Interviewer: What are we looking at?

Designer: The target is a bacterial toxin of the PemK/MazF family, from a type II toxin-antitoxin system. Its sequence is MIDLPFEAICKKGAVLLWKDYRFFDGEEKDKFIVILSKDNSLDPVLLILTTSQIDNYKRIQRLYLETFTIKKDEYNWFNKDTLLDFSKIAEHKKEELSAAFNAGKLKYCGGLKNNHLKEIDDIVYKSQIIEEYKIERIV

Designer: The binder is a 66-residue, three-helix minibinder. It starts as NAAYYDDDDEELERRFRKAWNSLSAAQQYRVIQRVLQRMAEGGLNPDALELAALFLEVIAEEKAAA

Predicted complex (target, then binder):
Amino acid sequence: MIDLPFEAICKKGAVLLWKDYRFFDGEEKDKFIVILSKDNSLDPVLLILTTSQIDNYKRIQRLYLETFTIKKDEYNWFNKDTLLDFSKIAEHKKEELSAAFNAGKLKYCGGLKNNHLKEIDDIVYKSQIIEEYKIERIV
Amino acid sequence: NAAYYDDDDEELERRFRKAWNSLSAAQQYRVIQRVLQRMAEGGLNPDALELAALFLEVIAEEKAAA
Repeated sequence: MIDLPFEAICKKGAVLLWKDYRFFDGEEKDKFIVILSKDNSLDPVLLILTTSQIDNYKRIQRLYLETFTIKKDEYNWFNKDTLLDFSKIAEHKKEELSAAFNAGKLKYCGGLKNNHLKEIDDIVYKSQIIEEYKIERIV
Repeated sequence: NAAYYDDDDEELERRFRKAWNSLSAAQQYRVIQRVLQRMAEGGLNPDALELAALFLEVIAEEKAAA
């Protein structure tokens, strides 16, 4: 596991493994995240927590409308179909990400392919549910 | 099958850490900026090993310019 400089890995399209991510209810899980912010000098950082629990999304049309699914085996780090839900763009202070990184809890996996980044940009640009200030930070 | 992190991957990590730690803070800042610039200009989306290799290339250039 190569521990690369934080400023080089915290960029738009970066996929990171956040070990022991703490949810609001206090539960901790390892989560793959995708950085969405186009300008890495700005705070907070906009990102998505990905999920492999996609069956509920497929069954409920309105939850599926603004999602993007990466099929398993398209990247070396995803071993299941992985969904990005654009109704749930998280905001995290750069200080929080940096602290997780310095604790060895934030690991760089790689950058999303350009065709996937274009799909993401199209979804965000056309969104009916994402706040305008977030759209401006992503596209 | 451990082909993903073989002896070459461990050697790359060791080379990166040694080279990185040999730089001053000012040099580290310049290397980061140059790596970011190359990724942006080239439209690059490297994985961890590719990014480490890019860092090593830029570090070598930084040392050669000194």

Interviewer: Where do they meet?

Designer: On the target, the site joins the N-terminal stretch M1 to P5, the short helix with E7 and A8, nearby K11, the strand Y108 to G111, and L112 to N114 just after it. On the binder, F16 and W20 in helix 1, I32 in helix 2 and F55 in helix 3 cover target P5. The loop residues N45 and P46 hold the Y108 to N114 side. Nothing here is measured: the structures are computed, and each effect comes from comparing how a structure prediction model scores the interfaces.

Interviewer: The first variant makes four changes: E to A at position 13, F to P at 16, L to M at 36 and A to V at 48. How does it do?

Designer: It is predicted to bind worse than the baseline. In the baseline, E13 packs against target I2 and F16 against L4 and P5, while L36 and A48 make only light contact. The variant's pose is too uncertain to read new contacts. Proline tends to break helices, so P16 may disturb helix 1, but the four changes can't be separated.

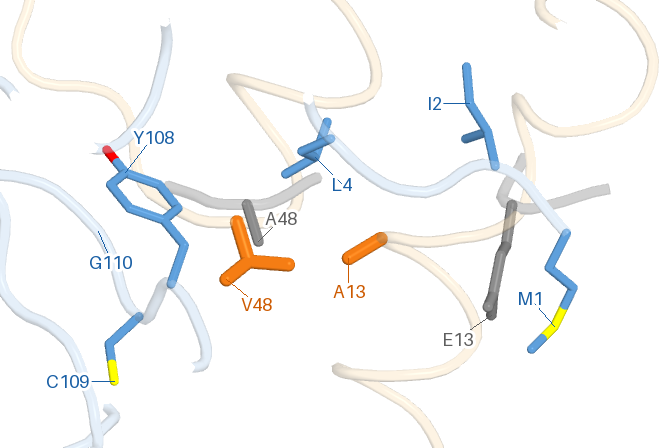
E13A and A48V near target residues M1, I2, L4, Y108, C109 and G110, with the old side chains gray, the new ones orange and the target blue. Throughout, dashed lines are the polar contacts of just the one model drawn; the text counts only contacts that most of the models share.

Interviewer: Next, F to Y at position 16, A to I at 48, L to F at 49 and F to V at 55.

Designer: This variant is also predicted to impair binding. Before the changes, F16 sits on target L4 and P5, L49 on I2, and F55 on P5 and A8; A48 is a light neighbor of I2. The new contacts can't be trusted. One plausible factor is that V55 is much smaller than phenylalanine and covers less of P5 and A8.

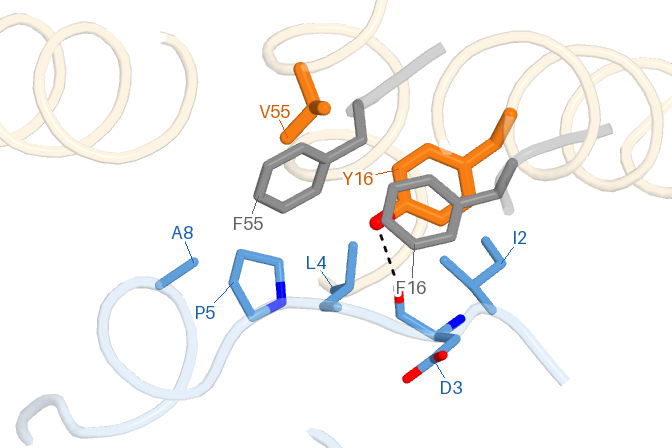
F16Y and F55V near target residues I2, D3, L4, P5 and A8.

Interviewer: Now E to N at position 13 in helix 1, with D to N at 47 in the loop before helix 3.

Designer: Binding is predicted to improve, so both changes enter the baseline. E13 only packs on target I2. N13 keeps that contact, and its side chain adds hydrogen bonds to the backbone of M1 and D3. Losing a negative charge close to the acidic D3 probably helps. N47 touches Y108, C109 and G110 as lightly as D47 did, so its share is unclear.

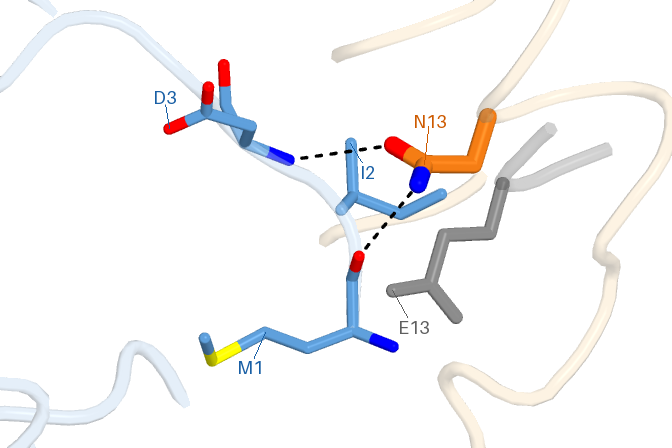
E13N near target residues M1, I2 and D3.

Interviewer: On that new baseline, A to L at position 3, D to E at 7, F to N at 16 and L to H at 51.

Designer: Predicted binding drops a long way. F16 was packing on target D3, L4 and P5, and L51 on L4 and Y108; A3 and D7 were marginal. No reliable pose shows what replaces them. Polar N16 is likely a poor substitute for an aromatic ring against L4 and P5, though H51 arrives in the same variant.

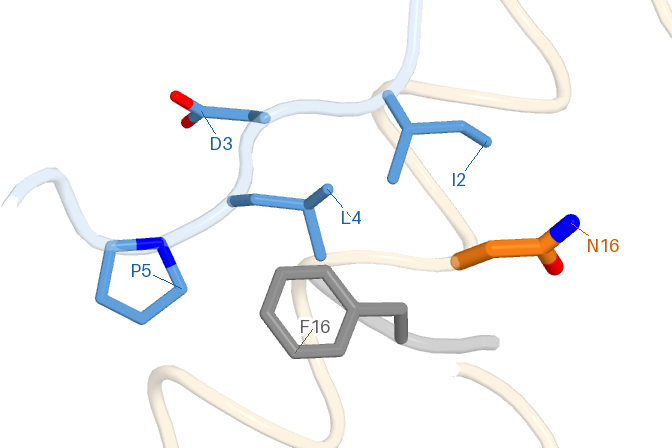
F16N, laid onto the earlier design's pose, near target residues I2, D3, L4 and P5.

Interviewer: And N to M at position 1, F to N at 16, Q to E at 33 and L to R at 44?

Designer: That one is predicted to bind far worse. F16 is again the only changed residue with firm contacts, on target D3, L4 and P5. N1 and L44 graze the target, and Q33 has no steady contact. The new pose is unclear, but the same loss of a greasy ring is a reasonable suspect.

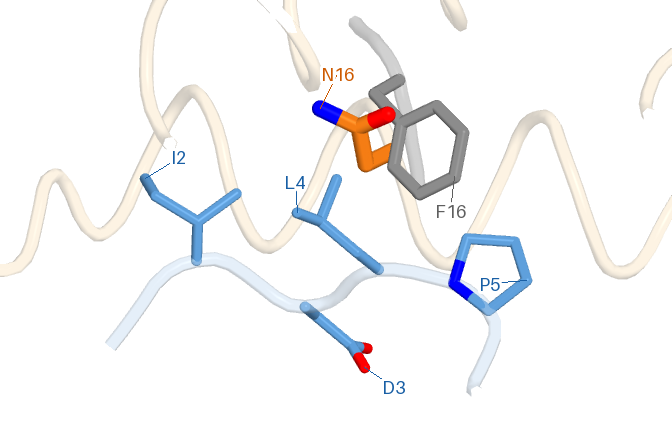
F16N near target residues I2, D3, L4 and P5.

Interviewer: Then N to D at position 1, with P to A at 46 in the loop.

Designer: The pair is predicted to diminish binding. N1 lies loosely near target F32, S52 and K80. P46 matters more on paper, since its backbone hydrogen-bonds to Y108. Alanine has a backbone too, but it is more flexible than proline, so the loop may be held less firmly. The model gives no dependable pose to check that.

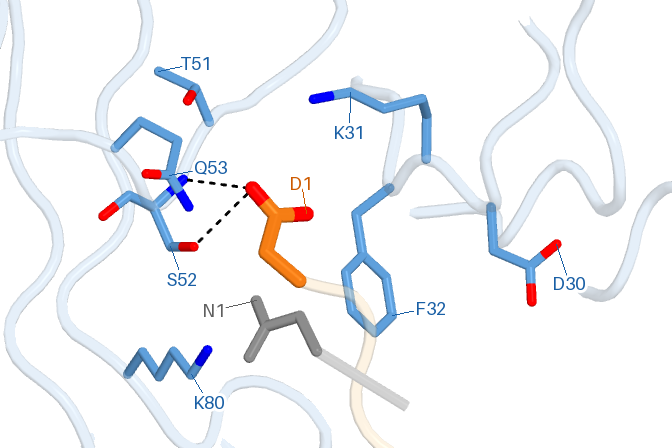
N1D near target residues D30, K31, F32, T51, S52, Q53 and K80.

Interviewer: Next, D to E at position 9 in helix 1, and three changes in helix 3: A to P at 48, F to M at 55 and L to I at 56.

Designer: This variant is predicted to boost binding strongly, and all four changes join the baseline. D9 barely reached target I2; E9 packs on it, and its side chain hydrogen-bonds to the backbone of M1. The extra length of glutamate probably allows that. P48 trades A48's contact with I2 for Y108 and C109. M55 keeps P5 and A8 but gives up L4, and position 56 has no steady contact either way. The credit belongs to the group.

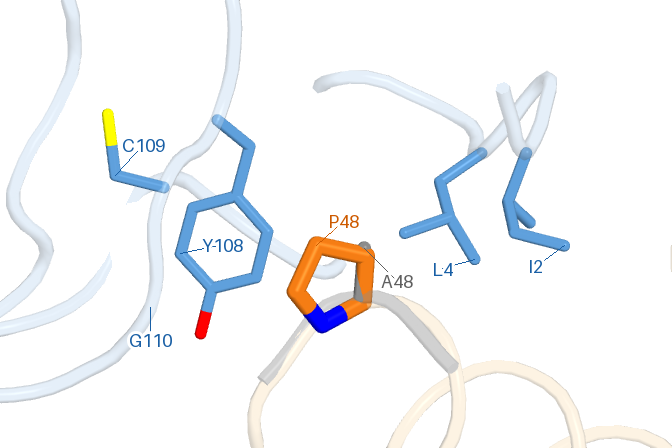
A48P near target residues I2, L4, Y108, C109 and G110.

Interviewer: With those in place, N to F at position 13 and N to Q at 45.

Designer: Binding is predicted to be far worse. N13 loses its hydrogen bonds to target D3, and F13 only brushes I2; phenylalanine's side chain can't hydrogen-bond in their place. Q45 keeps N45's contacts with G111, L112 and N114 and even adds a hydrogen bond to K11. Elsewhere, E9 loses its bond to M1, so more than one spot shifts.

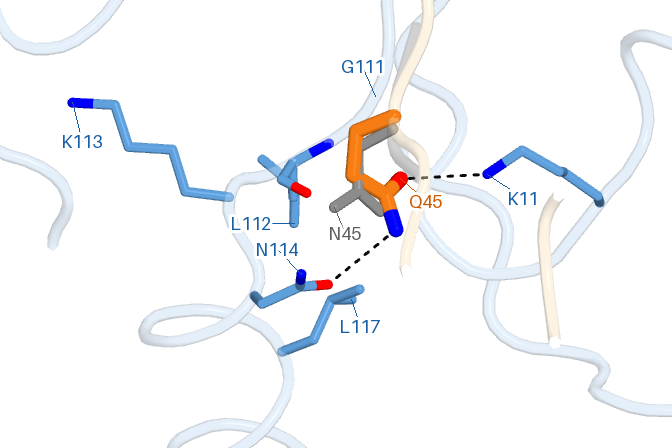
N45Q near target residues K11, G111, L112, K113, N114 and L117.

Interviewer: What about L to G at position 44, N to L at 47, A to R at 52 and M to F at 55?

Designer: It is predicted to impair binding severely. A52 packs on target I2 and M55 on P5 and A8, whereas L44 and N47 make slight contacts. The resulting pose is not trustworthy. Arginine is large and charged, so it probably fits poorly where a small alanine meets I2, but nothing isolates it.

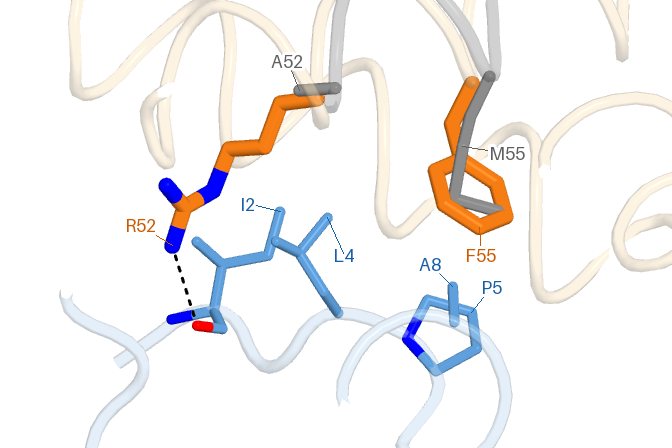
A52R and M55F near target residues I2, L4, P5 and A8.

Interviewer: Two loop changes now: N to L at position 45 and P to Q at 46.

Designer: The variant is predicted to bind much worse. N45 packs on target G111 and L112 and hydrogen-bonds to N114, beside P46's backbone bond to Y108. Leucine's side chain can't make a hydrogen bond, which may cost the N114 contact. The uncertain pose can't confirm it, or divide the blame with Q46.

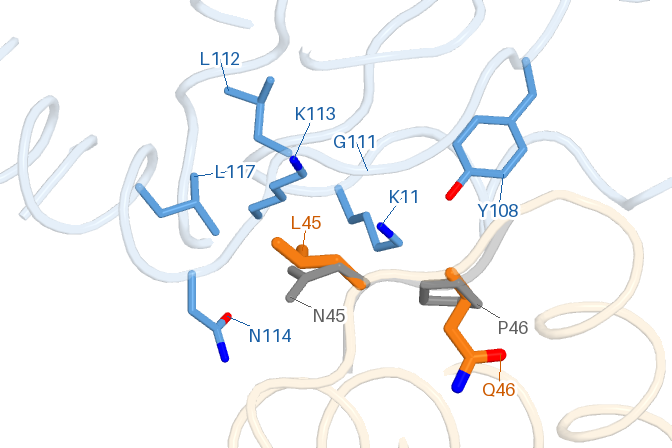
N45L and P46Q near target residues K11, Y108, G111, L112, K113, N114 and L117.

Interviewer: Then E to M at position 9, L to Q at 12, F to I at 16 and P to A at 48.

Designer: A large loss in binding is predicted. All four residues were in contact: E9 with target M1 and I2, L12 with I2, F16 with L4 and P5, and P48 with Y108 and C109. What follows is unresolved. Methionine can't replace the hydrogen bond from E9's side chain, which is one likely cost among several.

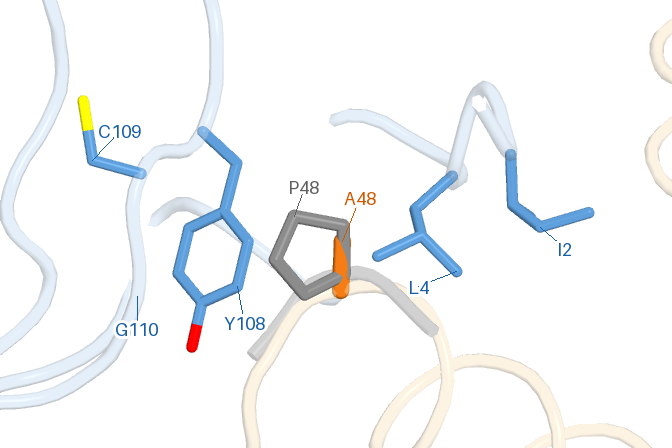
P48A near target residues I2, L4, Y108, C109 and G110.

Interviewer: And E to D at position 9, F to H at 16, M to S at 39 and L to I at 44?

Designer: Binding is predicted to fall sharply. D9 restores the shorter acid, which may again fall short of target M1. F16's packing on L4 and P5 and M39's on K11 are altered too, while L44 only skirts K11. With no confident pose, the effects stay tangled.

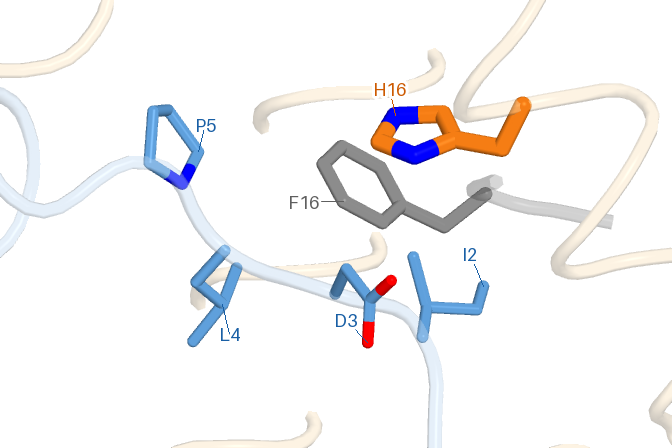
F16H near target residues I2, D3, L4 and P5.

Interviewer: Next, M to Y at position 39, L to Y at 44, L to M at 49 and A to L at 52.

Designer: This is predicted to be far worse than the baseline. L49 and A52 both pack on target I2, and M39 on K11. Leucine is bulkier than alanine, so L52 may crowd I2. That remains a guess, as the new arrangement is poorly defined.

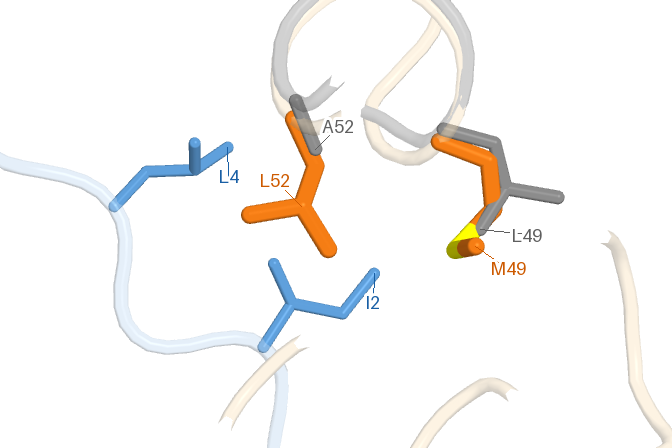
L49M and A52L near target residues I2 and L4.

Interviewer: Only two changes here: E to Q at position 9 and M to F at 55.

Designer: Even so, they are predicted to diminish binding greatly. Q9 still packs on target I2 but loses the hydrogen bond to M1, perhaps because it lacks glutamate's negative charge. F55 actually gains L4 while keeping P5 and A8. Around them, N13 loses a hydrogen bond to D3, and I32 and L51 both lose A8. More contact at one position doesn't make up for that.

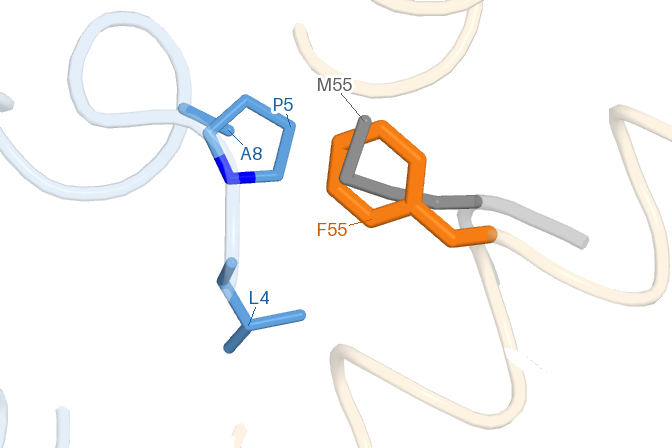
M55F near target residues L4, P5 and A8.

Interviewer: Now K to A at position 18 and Q to R at 37.

Designer: Predicted binding is about unchanged, and the baseline stays. Neither residue has steady contact with the target before or after, which fits the flat result.

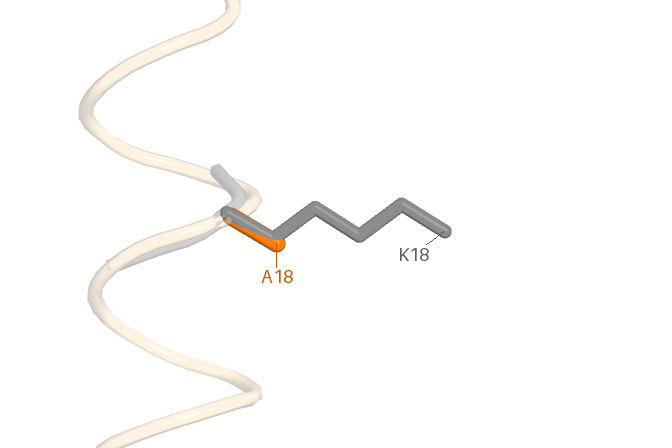
K18A, with no target residue close enough to be drawn.

Interviewer: And A to F at position 3, A to E at 40, G to K at 42 and L to Q at 49?

Designer: The variant is predicted to bind better, and its changes are carried forward. The contacts don't explain why. Positions 3, 40 and 42 have no steady target contact, and Q49 touches target I2 more lightly than L49 did. F16 regains packing on D3, but no single change can be credited.

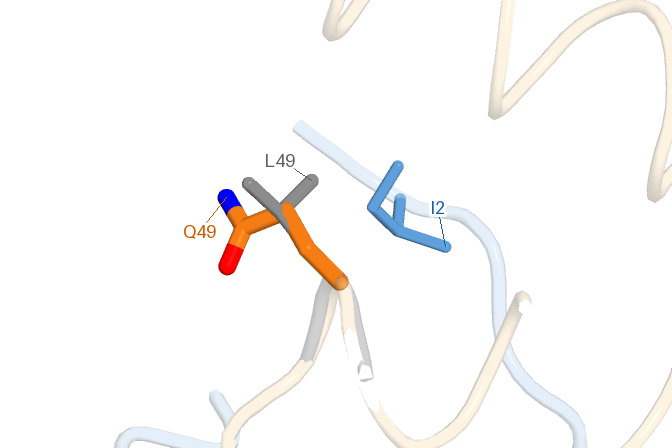
L49Q near target residue I2.

Interviewer: Which design stands as the best?

Designer: That last variant, predicted to bind far better than the start. Its full sequence is NAFYYDDDEEELNRRFRKAWNSLSAAQQYRVIQRVLQRMEEKGLNPNPQELAALMIEVIAEEKAAA

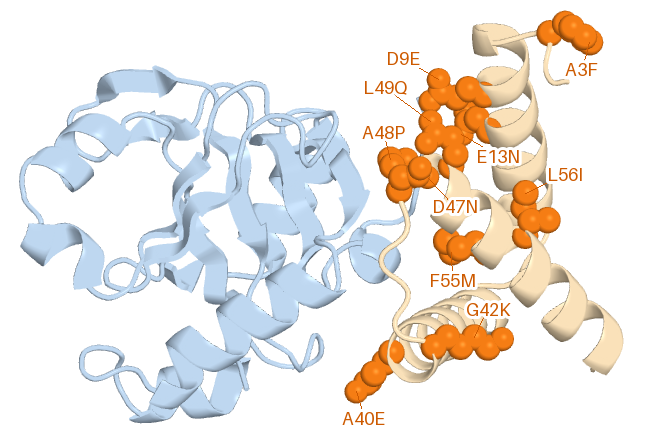
The whole final complex, with the target pale blue, the binder pale orange and the side chains that differ from the start shown as orange spheres.

Interviewer: So what does this target want from a binder?

Designer: The predictions favor a helix 1 that pairs greasy and polar contacts along the target's N-terminal stretch. F16 covers L4 and P5, and every replacement tried there, whether proline, tyrosine, asparagine, isoleucine or histidine, sits in a losing group. Position 9 favors glutamate, long and charged, to reach M1; aspartate, glutamine and methionine all come with losses. Position 13 favors asparagine, which bonds to D3 and still meets I2.

Interviewer: And the rest of the binder?

Designer: In the loop, N45 and P46 serve N114, Y108 and G111, and no substitute tried there does better. In helix 3, proline at 48 and methionine at 55 arrive with the largest gain, and L51 adds greasy packing on L4 and A8. Position 52 seems to want something small. Avoid polar side chains against L4 and P5, bulk beside I2 at position 52, and trading the bonds to M1 and D3 for extra packing. Most of these lessons come from grouped changes, so they are leanings, not proof.